Q: The target is a bacterial toxin of the RelE/ParE family, from a type II toxin–antitoxin system.
Target sequence: MRRGVVSKSPQAQLDILDAALFIAEGDPLASDRFVDALTTTFDRLATFPLIGRARPELAPGLRSFPHRTYVIFYRPTPRGVHIVRVLHGARDLPPLLEDL
Starting binder: PPPPEEELEAFLPDFDEFLDFLDDEDLPPREFIRENREELKEYMKKGIEELGDVGLVYAIKRLPEFLAKMEERLKKRKKKS

Predicted structure:
Amino acid sequence: MRRGVVSKSPQAQLDILDAALFIAEGDPLASDRFVDALTTTFDRLATFPLIGRARPELAPGLRSFPHRTYVIFYRPTPRGVHIVRVLHGARDLPPLLEDL
Amino acid sequence: PPPPEEELEAFLPDFDEFLDFLDDEDLPPREFIRENREELKEYMKKGIEELGDVGLVYAIKRLPEFLAKMEERLKKRKKKS
Repeated sequence: MRRGVVSKSPQAQLDILDAALFIAEGDPLASDRFVDALTTTFDRLATFPLIGRARPELAPGLRSFPHRTYVIFYRPTPRGVHIVRVLHGARDLPPLLEDL
Repeated sequence: PPPPEEELEAFLPDFDEFLDFLDDEDLPPREFIRENREELKEYMKKGIEELGDVGLVYAIKRLPEFLAKMEERLKKRKKKS
């Protein structure tokens, strides 16, 4: 299986940073492991872009995939995936996704 | 293996200046992150702008080291009092 390309929106980069800072409050080593695990999940999505749930009610072409207590929002691309947002599962999603 | 040290050193001196500039020296690491989350994000965003995804991952992986420095600063102040 060939590895796909992972790209991230600027907002997704900030989302990942937010999650890492929140986790680091409790355990800085858990934050490090979270980023490693998240990167592995992104690579998996880039290899299998359609394994996430289609979310057309939120935005055209958008899919979601759970990662621990977070949800990865992404779009398949010809070469892999584009990560749109990485949001905590309890967040109020519609306002956070307006610019999609 | 880490990125070239010259790029890291440009990023690192800004972090030390950031810590010295903040008035929250007495806060435990958890409260410090909470009270300064937006400032921390802005500081780390500079690494993303200069190094892209490499900068994002590097900044996050340095968090345990940064927080350990803050814990040491806090312990030293408690010993003085």
The structures and binding effects discussed here are all computed; none has been measured. Take I33E and R34L on the binder's second helix, with P64A on its third. Do these edits make the association less stable?

A: Yes, much less stable, by prediction, so the starting design stays the running best. In that design, I33 packs on the target's L21, A24 and E25, R34 forms a salt bridge with E25, and P64 packs on P28 and L29. With the edits, the model no longer places the binder confidently, so there are no new contacts to read. A likely reason is charge: E33 would bring a negative group towards the target's E25, while L34 gives up the positive one that paired with it. The share due to P64A can't be separated.

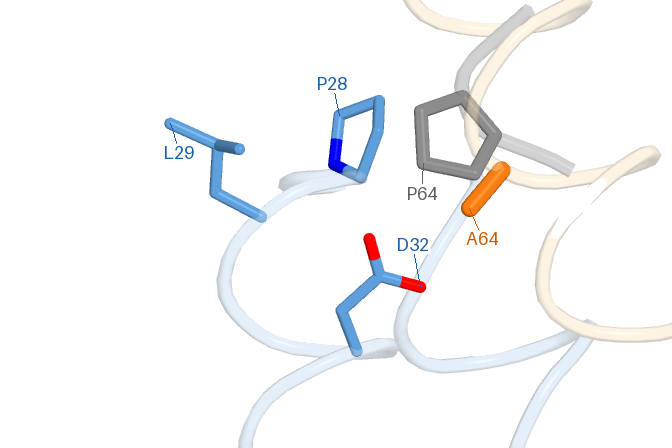
Close-up of P64A, with the old side chain in gray, the new one in orange and the target's P28, L29 and D32 in blue. Each close-up shows one of several predicted models, with close polar atoms joined by dashes; the discussion ignores those that don't recur across predictions.

Q: Next, D14E on the first helix, with K61R and P64A on the third. How do they affect binding?

A: Favourably: binding is predicted to improve by a wide margin, and this design becomes the running best. K61 already forms salt bridges with the target's D32 and D36; R61 keeps both and also packs on D32. A64 makes only light contact with P28, L29, S31 and D32, but nearby A68 now packs on L29 and P29 on P28. Some contacts on the second helix disappear, including R30 with E25 and I33 with L21. Position 14 has no steady contact before or after. Arginine's larger charged group may suit this acidic patch, though the three edits were made together and the gain can't be assigned to one.

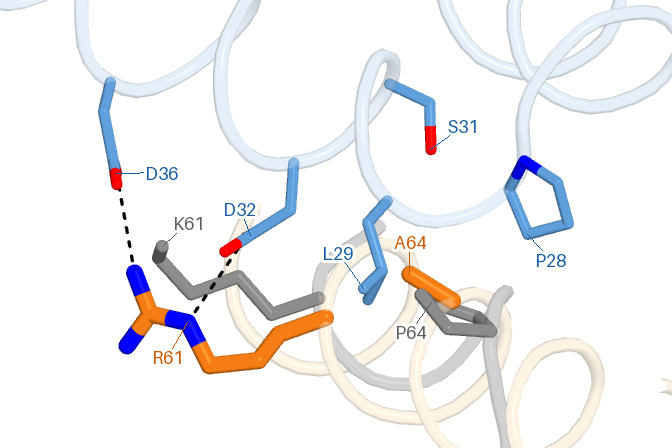
Close-up of K61R and P64A beside the target's P28, L29, S31, D32 and D36.

Q: Now three edits on the third helix: D53L, L63V and L67F. Is binding better after them, or not?

A: Not. It's predicted to be far worse, and the running best stands. There, D53 forms a salt bridge with the target's K8 and hydrogen-bonds to Q13, L67 packs on P28, and L63 only grazes L21. The edited binder has no reliable modelled position, so its contacts are unknown. L53 cannot pair with K8's positive charge, which probably hurts, but the other two edits may contribute.

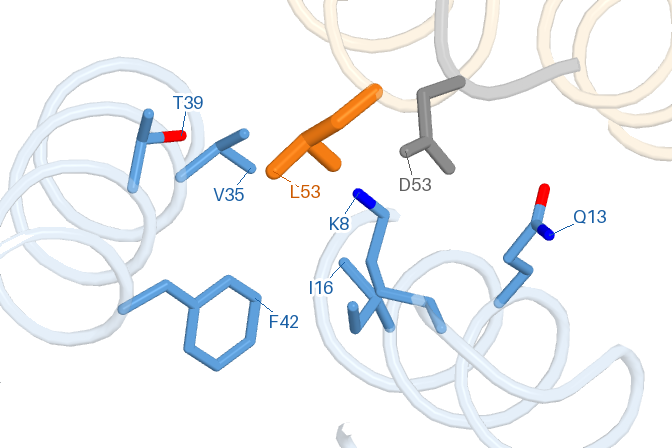
Close-up of D53L, with the target's K8, Q13, I16, V35, T39 and F42.

Q: What about D53Y, L56W and R61Y together, again on the third helix? Do they make the association less stable?

A: Yes, it's predicted to become much less stable, and the edits are dropped. In the running best, D53 pairs with the target's K8, L56 packs on Q13, I16 and L17, and R61 holds D32 and D36. Once more the model gives no dependable placement. The edits remove two charged side chains that face opposite charges on the target, a plausible cause, while the bulk of W56 may add to the trouble.

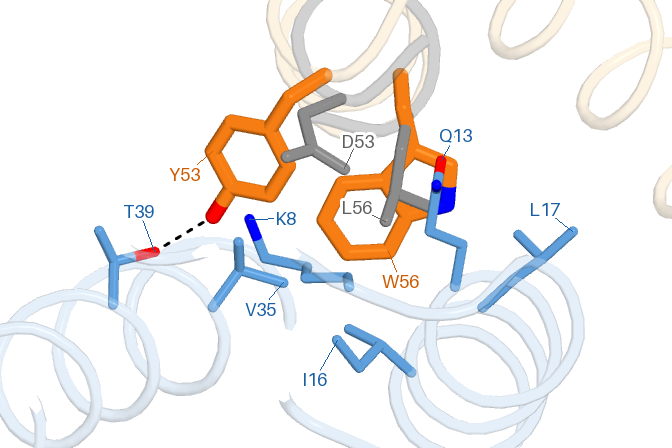
Close-up of D53Y and L56W near the target's K8, Q13, I16, L17, V35 and T39.

Q: Consider I48L on the second helix and A68I on the third. What is their effect on binding?

A: Unfavourable: the prediction is a large loss, so neither edit is carried forward. Yet L48 still packs on the target's Q13, as I48 does, and I68 still packs on L29, as A68 does. Elsewhere, K41 gains contact with L17 and P29 loses P28. These small changes don't explain so large a drop.

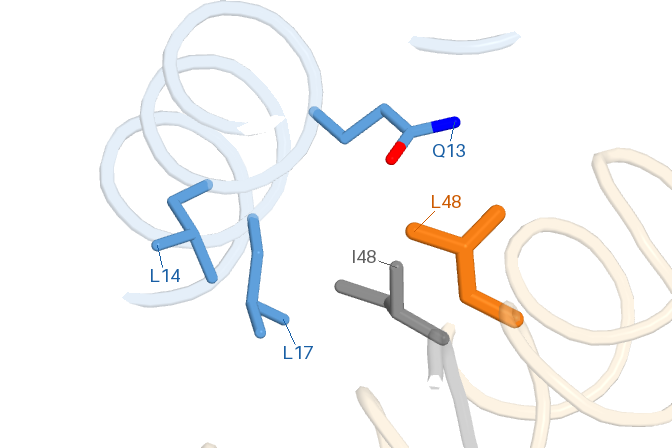
Close-up of I48L with the target's Q13, L14 and L17.

Q: And K45M with E50K, both on the second helix: is binding better, or not?

A: Better, yes, according to the prediction, and the design becomes the running best. M45 packs on the target's L14, just as K45 does. Residue 50 has no steady contact in either form. Around them, R37 gains a salt bridge with D18 and K41 packs on L17, while L56 loses Q13. Uncharged methionine is probably a better match than lysine for greasy L14, although E50K was changed at the same time.

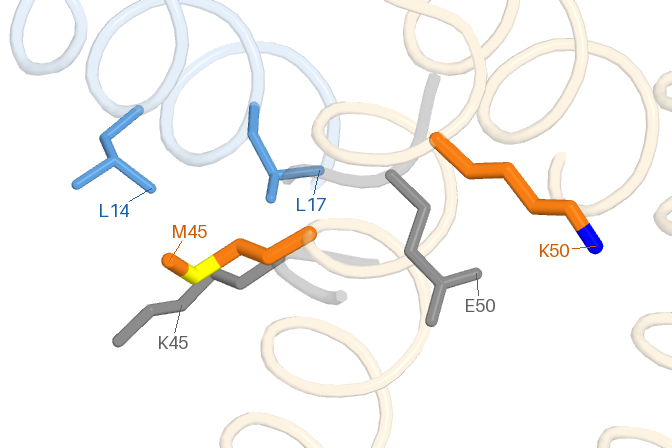
Close-up of K45M and E50K, with the target's L14 and L17.

Q: Still on the second helix, take I33L and R37A. Does the association become less stable?

A: Yes, less stable, by prediction, and the running best is kept. L33 retains I33's packing on the target's A24 and E25. The visible loss is at 37, where R37 forms salt bridges with D18 and E25 and packs on L21, whereas A37 has no steady contact. Losing that charge pairing might explain the result, but I33L is an equally open suspect.

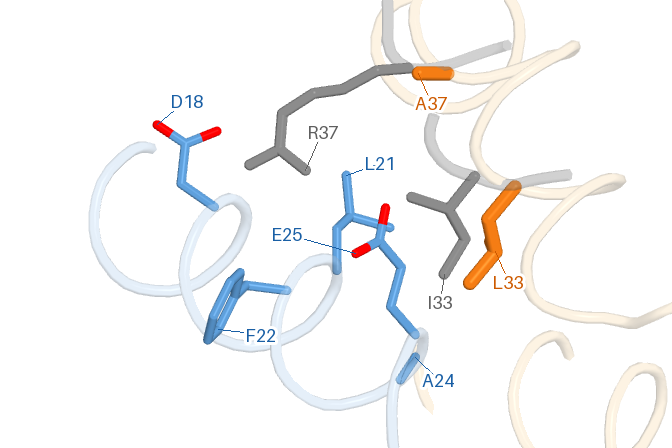
Close-up of I33L and R37A, with the target's D18, L21, F22, A24 and E25.

Q: How would you characterise R30A on the second helix together with L56I on the third?

A: Unfavourable, with binding predicted to suffer badly; the design is set aside. The contacts look almost untouched: A30 still packs on the target's E25, and I56 still packs on I16 and L17. M45 and A64 even gain contacts, with L17 and P28. R30A does remove a positive charge beside E25, which may matter, but the contact list alone doesn't account for the size of the drop.

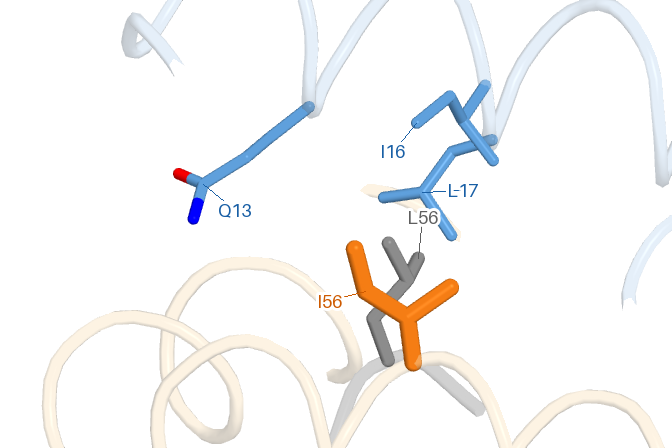
Close-up of L56I against the target's Q13, I16 and L17.

Q: Position 56 again, this time L56Q, with A68Y further along the same helix. Is binding better, or not?

A: Not. It's far worse in the prediction, and the running best is unchanged. L56 packs on the target's I16 and L17. Q56 keeps I16, loses L17, and has its side chain hydrogen-bonded to the backbone of Q13. Y68 still packs on L29, like A68. A polar side chain is probably a poor trade for leucine among these greasy neighbours, though A68Y may share the blame.

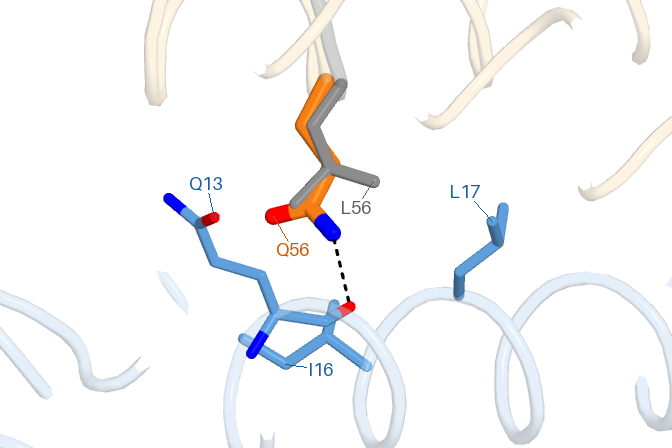
Close-up of L56Q with the target's Q13, I16 and L17.

Q: Next come R37A on the second helix, and L56I and E72K on the third. Do they make the association less stable?

A: Yes, much less stable, the model predicts, and none of the three is kept. A37 gives up R37's salt bridges with the target's D18 and E25 and only grazes L21. I56 keeps I16 and L17 and adds Q13, while position 72 touches nothing steadily. Nearby, I33 gains L21 and M45 gains Q13 and L17, but D53 loses its hydrogen bond to Q13 and its packing on K8. The lost charge pairs could contribute, but the edits can't be separated here.

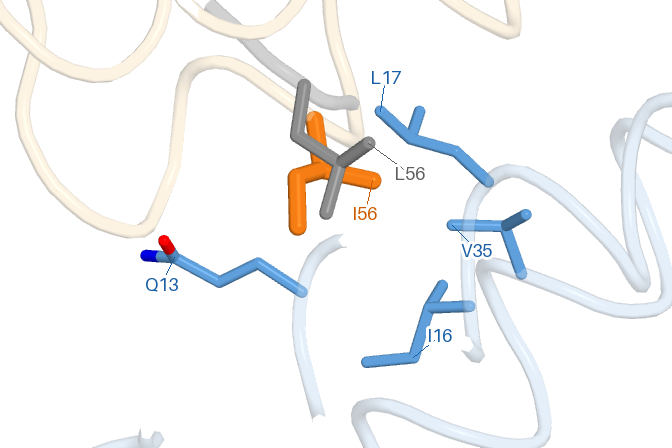
Close-up of L56I, with the target's Q13, I16, L17 and V35.

Q: R37A returns, now with I60V and M70K on the third helix. What happens to binding?

A: The effect is favourable: binding is predicted to improve, and this becomes the running best. The salt bridges from R37 to the target's D18 and E25 are lost again, so that loss is evidently tolerable in this setting. V60 packs on A20 and V35, as I60 does, and residue 70 has no steady contact. I33 gains L21, and M45 gains Q13 and L17. Against that, D53 loses its hydrogen bond to Q13, and L56 loses L17. The added greasy packing may outweigh these losses, but no single edit can claim the gain.

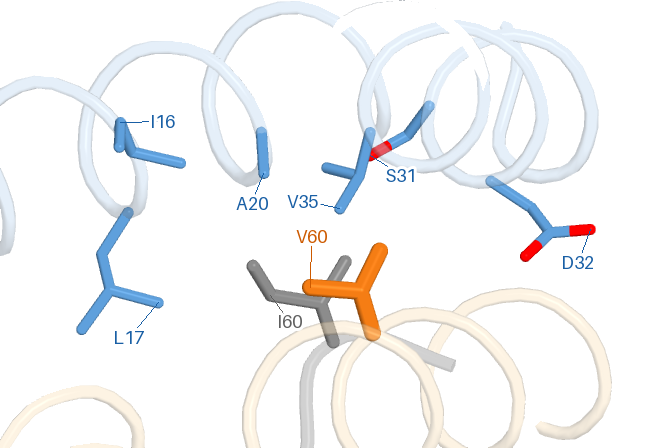
Close-up of I60V beside the target's I16, L17, A20, S31, D32 and V35.

Q: Take I33T and R34S on the second helix, plus R61N on the third. Is binding better, or not?

A: Not. It's predicted to be far worse, so the running best holds. T33 keeps the target's L21 and E25 but loses A24. S34 barely meets E25, where R34 has a salt bridge. N61 has a hydrogen bond to D32 in place of R61's salt bridges with D32 and D36. The likely reason is the loss of two positive charges facing acidic residues.

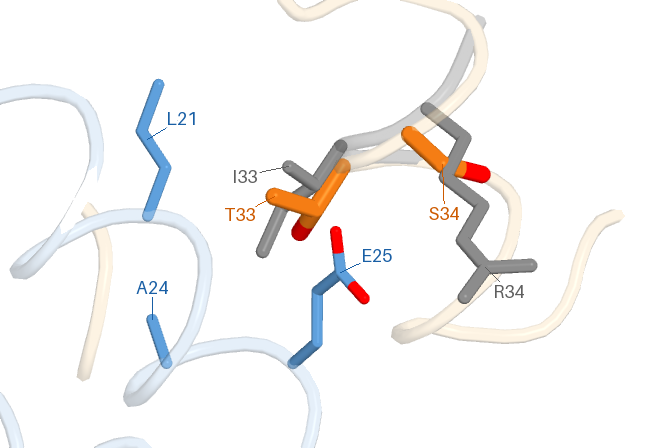
Close-up of I33T and R34S, with the target's L21, A24 and E25.

Q: Now two conservative edits on the third helix, D53E and L67V. Do they make the association less stable?

A: Yes, much less stable, by prediction, and they are not adopted. E53 still forms the salt bridge with the target's K8, and V67 still packs on P28. L56 swaps V35 for L17. Nothing in these contacts explains the size of the loss.

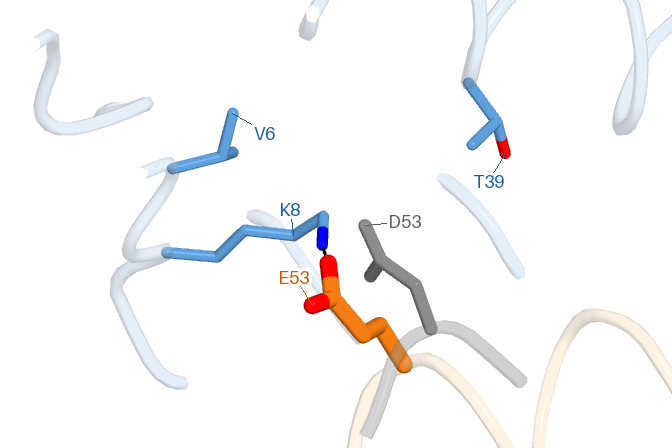
Close-up of D53E, with the target's V6, K8 and T39.

Q: On the second helix, what do I33L and Y43F do to binding?

A: They are unfavourable: binding is predicted to weaken, and the running best stays. I33 packs on the target's L21, A24 and E25; L33 loses L21. Residue 43 has no steady contact either way. Leucine is the same size as isoleucine but differently shaped, which may cost that contact.

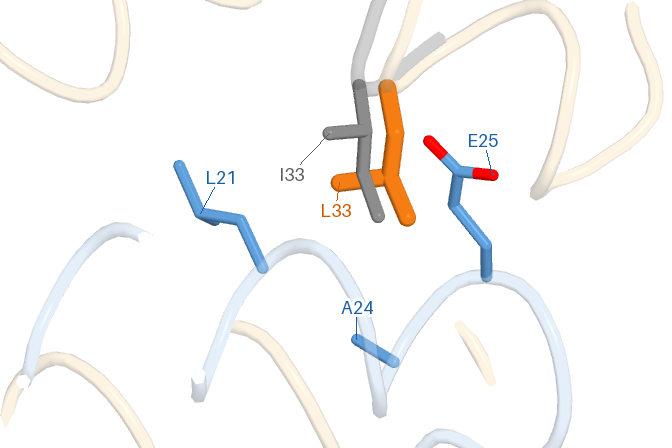
Close-up of I33L against the target's L21, A24 and E25.

Q: And I33L paired with E49Q, also on the second helix: better, or not?

A: Not better; worse, the model predicts, and the edits are discarded. L33 again loses the target's L21, and position 49 has no steady contact before or after. R30 also loses E25, and M45 loses Q13. The poorer fit of L33 is again a reasonable suspect, not a proven one.

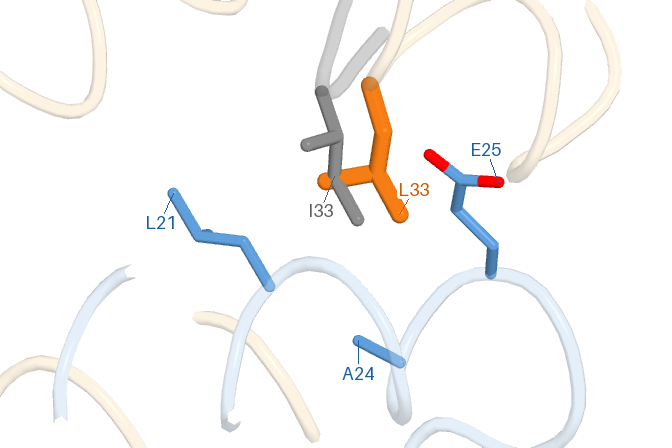
Close-up of I33L in the design with E49Q, showing the target's L21, A24 and E25.

Q: Consider P29K and I33T on the second helix with L56A on the third. Do these make the association less stable?

A: Yes, it is predicted to become far less stable, and the running best is retained. There, P29 barely meets the target's A24, I33 packs on L21, A24 and E25, and L56 packs on I16 and V35. The edited binder has no trustworthy modelled pose. T33 and A56 both offer less greasy surface, a probable cause, with P29K's part unknown.

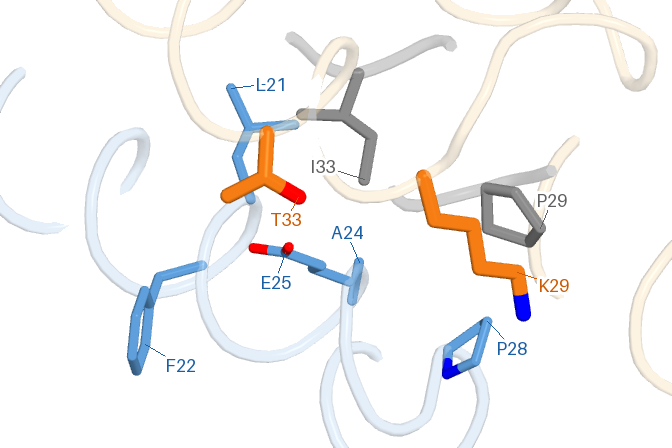
Close-up of P29K and I33T, with the target's L21, F22, A24, E25 and P28.

Q: Which design is best overall, and what does this target want from a binder?

A: The best is the one carrying D14E, K61R, P64A, K45M, E50K, R37A, I60V and M70K, predicted to bind far better than the start.
Final binder: PPPPEEELEAFLPEFDEFLDFLDDEDLPPREFIRENAEELKEYMMKGIEKLGDVGLVYAVRRLAEFLAKKEERLKKRKKKS

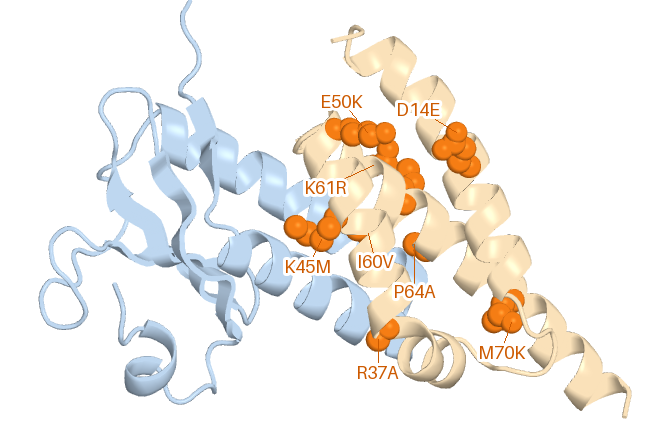
The whole final complex, with the target in pale blue, the binder in pale orange and the side chains that differ from the start as orange spheres.

The predictions favor a greasy strip flanked by matched charges. On the second helix, keep isoleucine at 33, against the target's L21, A24 and E25: glutamate, leucine and threonine all appear only in designs that lose. Methionine at 45 suits the area around L14 and L17. On the third helix, keep leucine at 56, near I16, since isoleucine, glutamine, tryptophan and alanine all sit in much weaker designs. Valine at 60 is accepted against A20 and V35.

For charge, the predictions favor arginine at 34 facing E25, arginine at 61 facing D32 and D36, and aspartate at 53 facing K8; even glutamate at 53 comes with a large loss. Arginine at 37 seems dispensable, as alanine there appears in both losing designs and a winning one. Small alanines at 64 and 68 fit beside P28 and L29. Avoid negative charge near E25, and avoid removing the charges that face K8, D32 and D36. Nearly all of this comes from edits made together, so each single-position lesson remains a likelihood.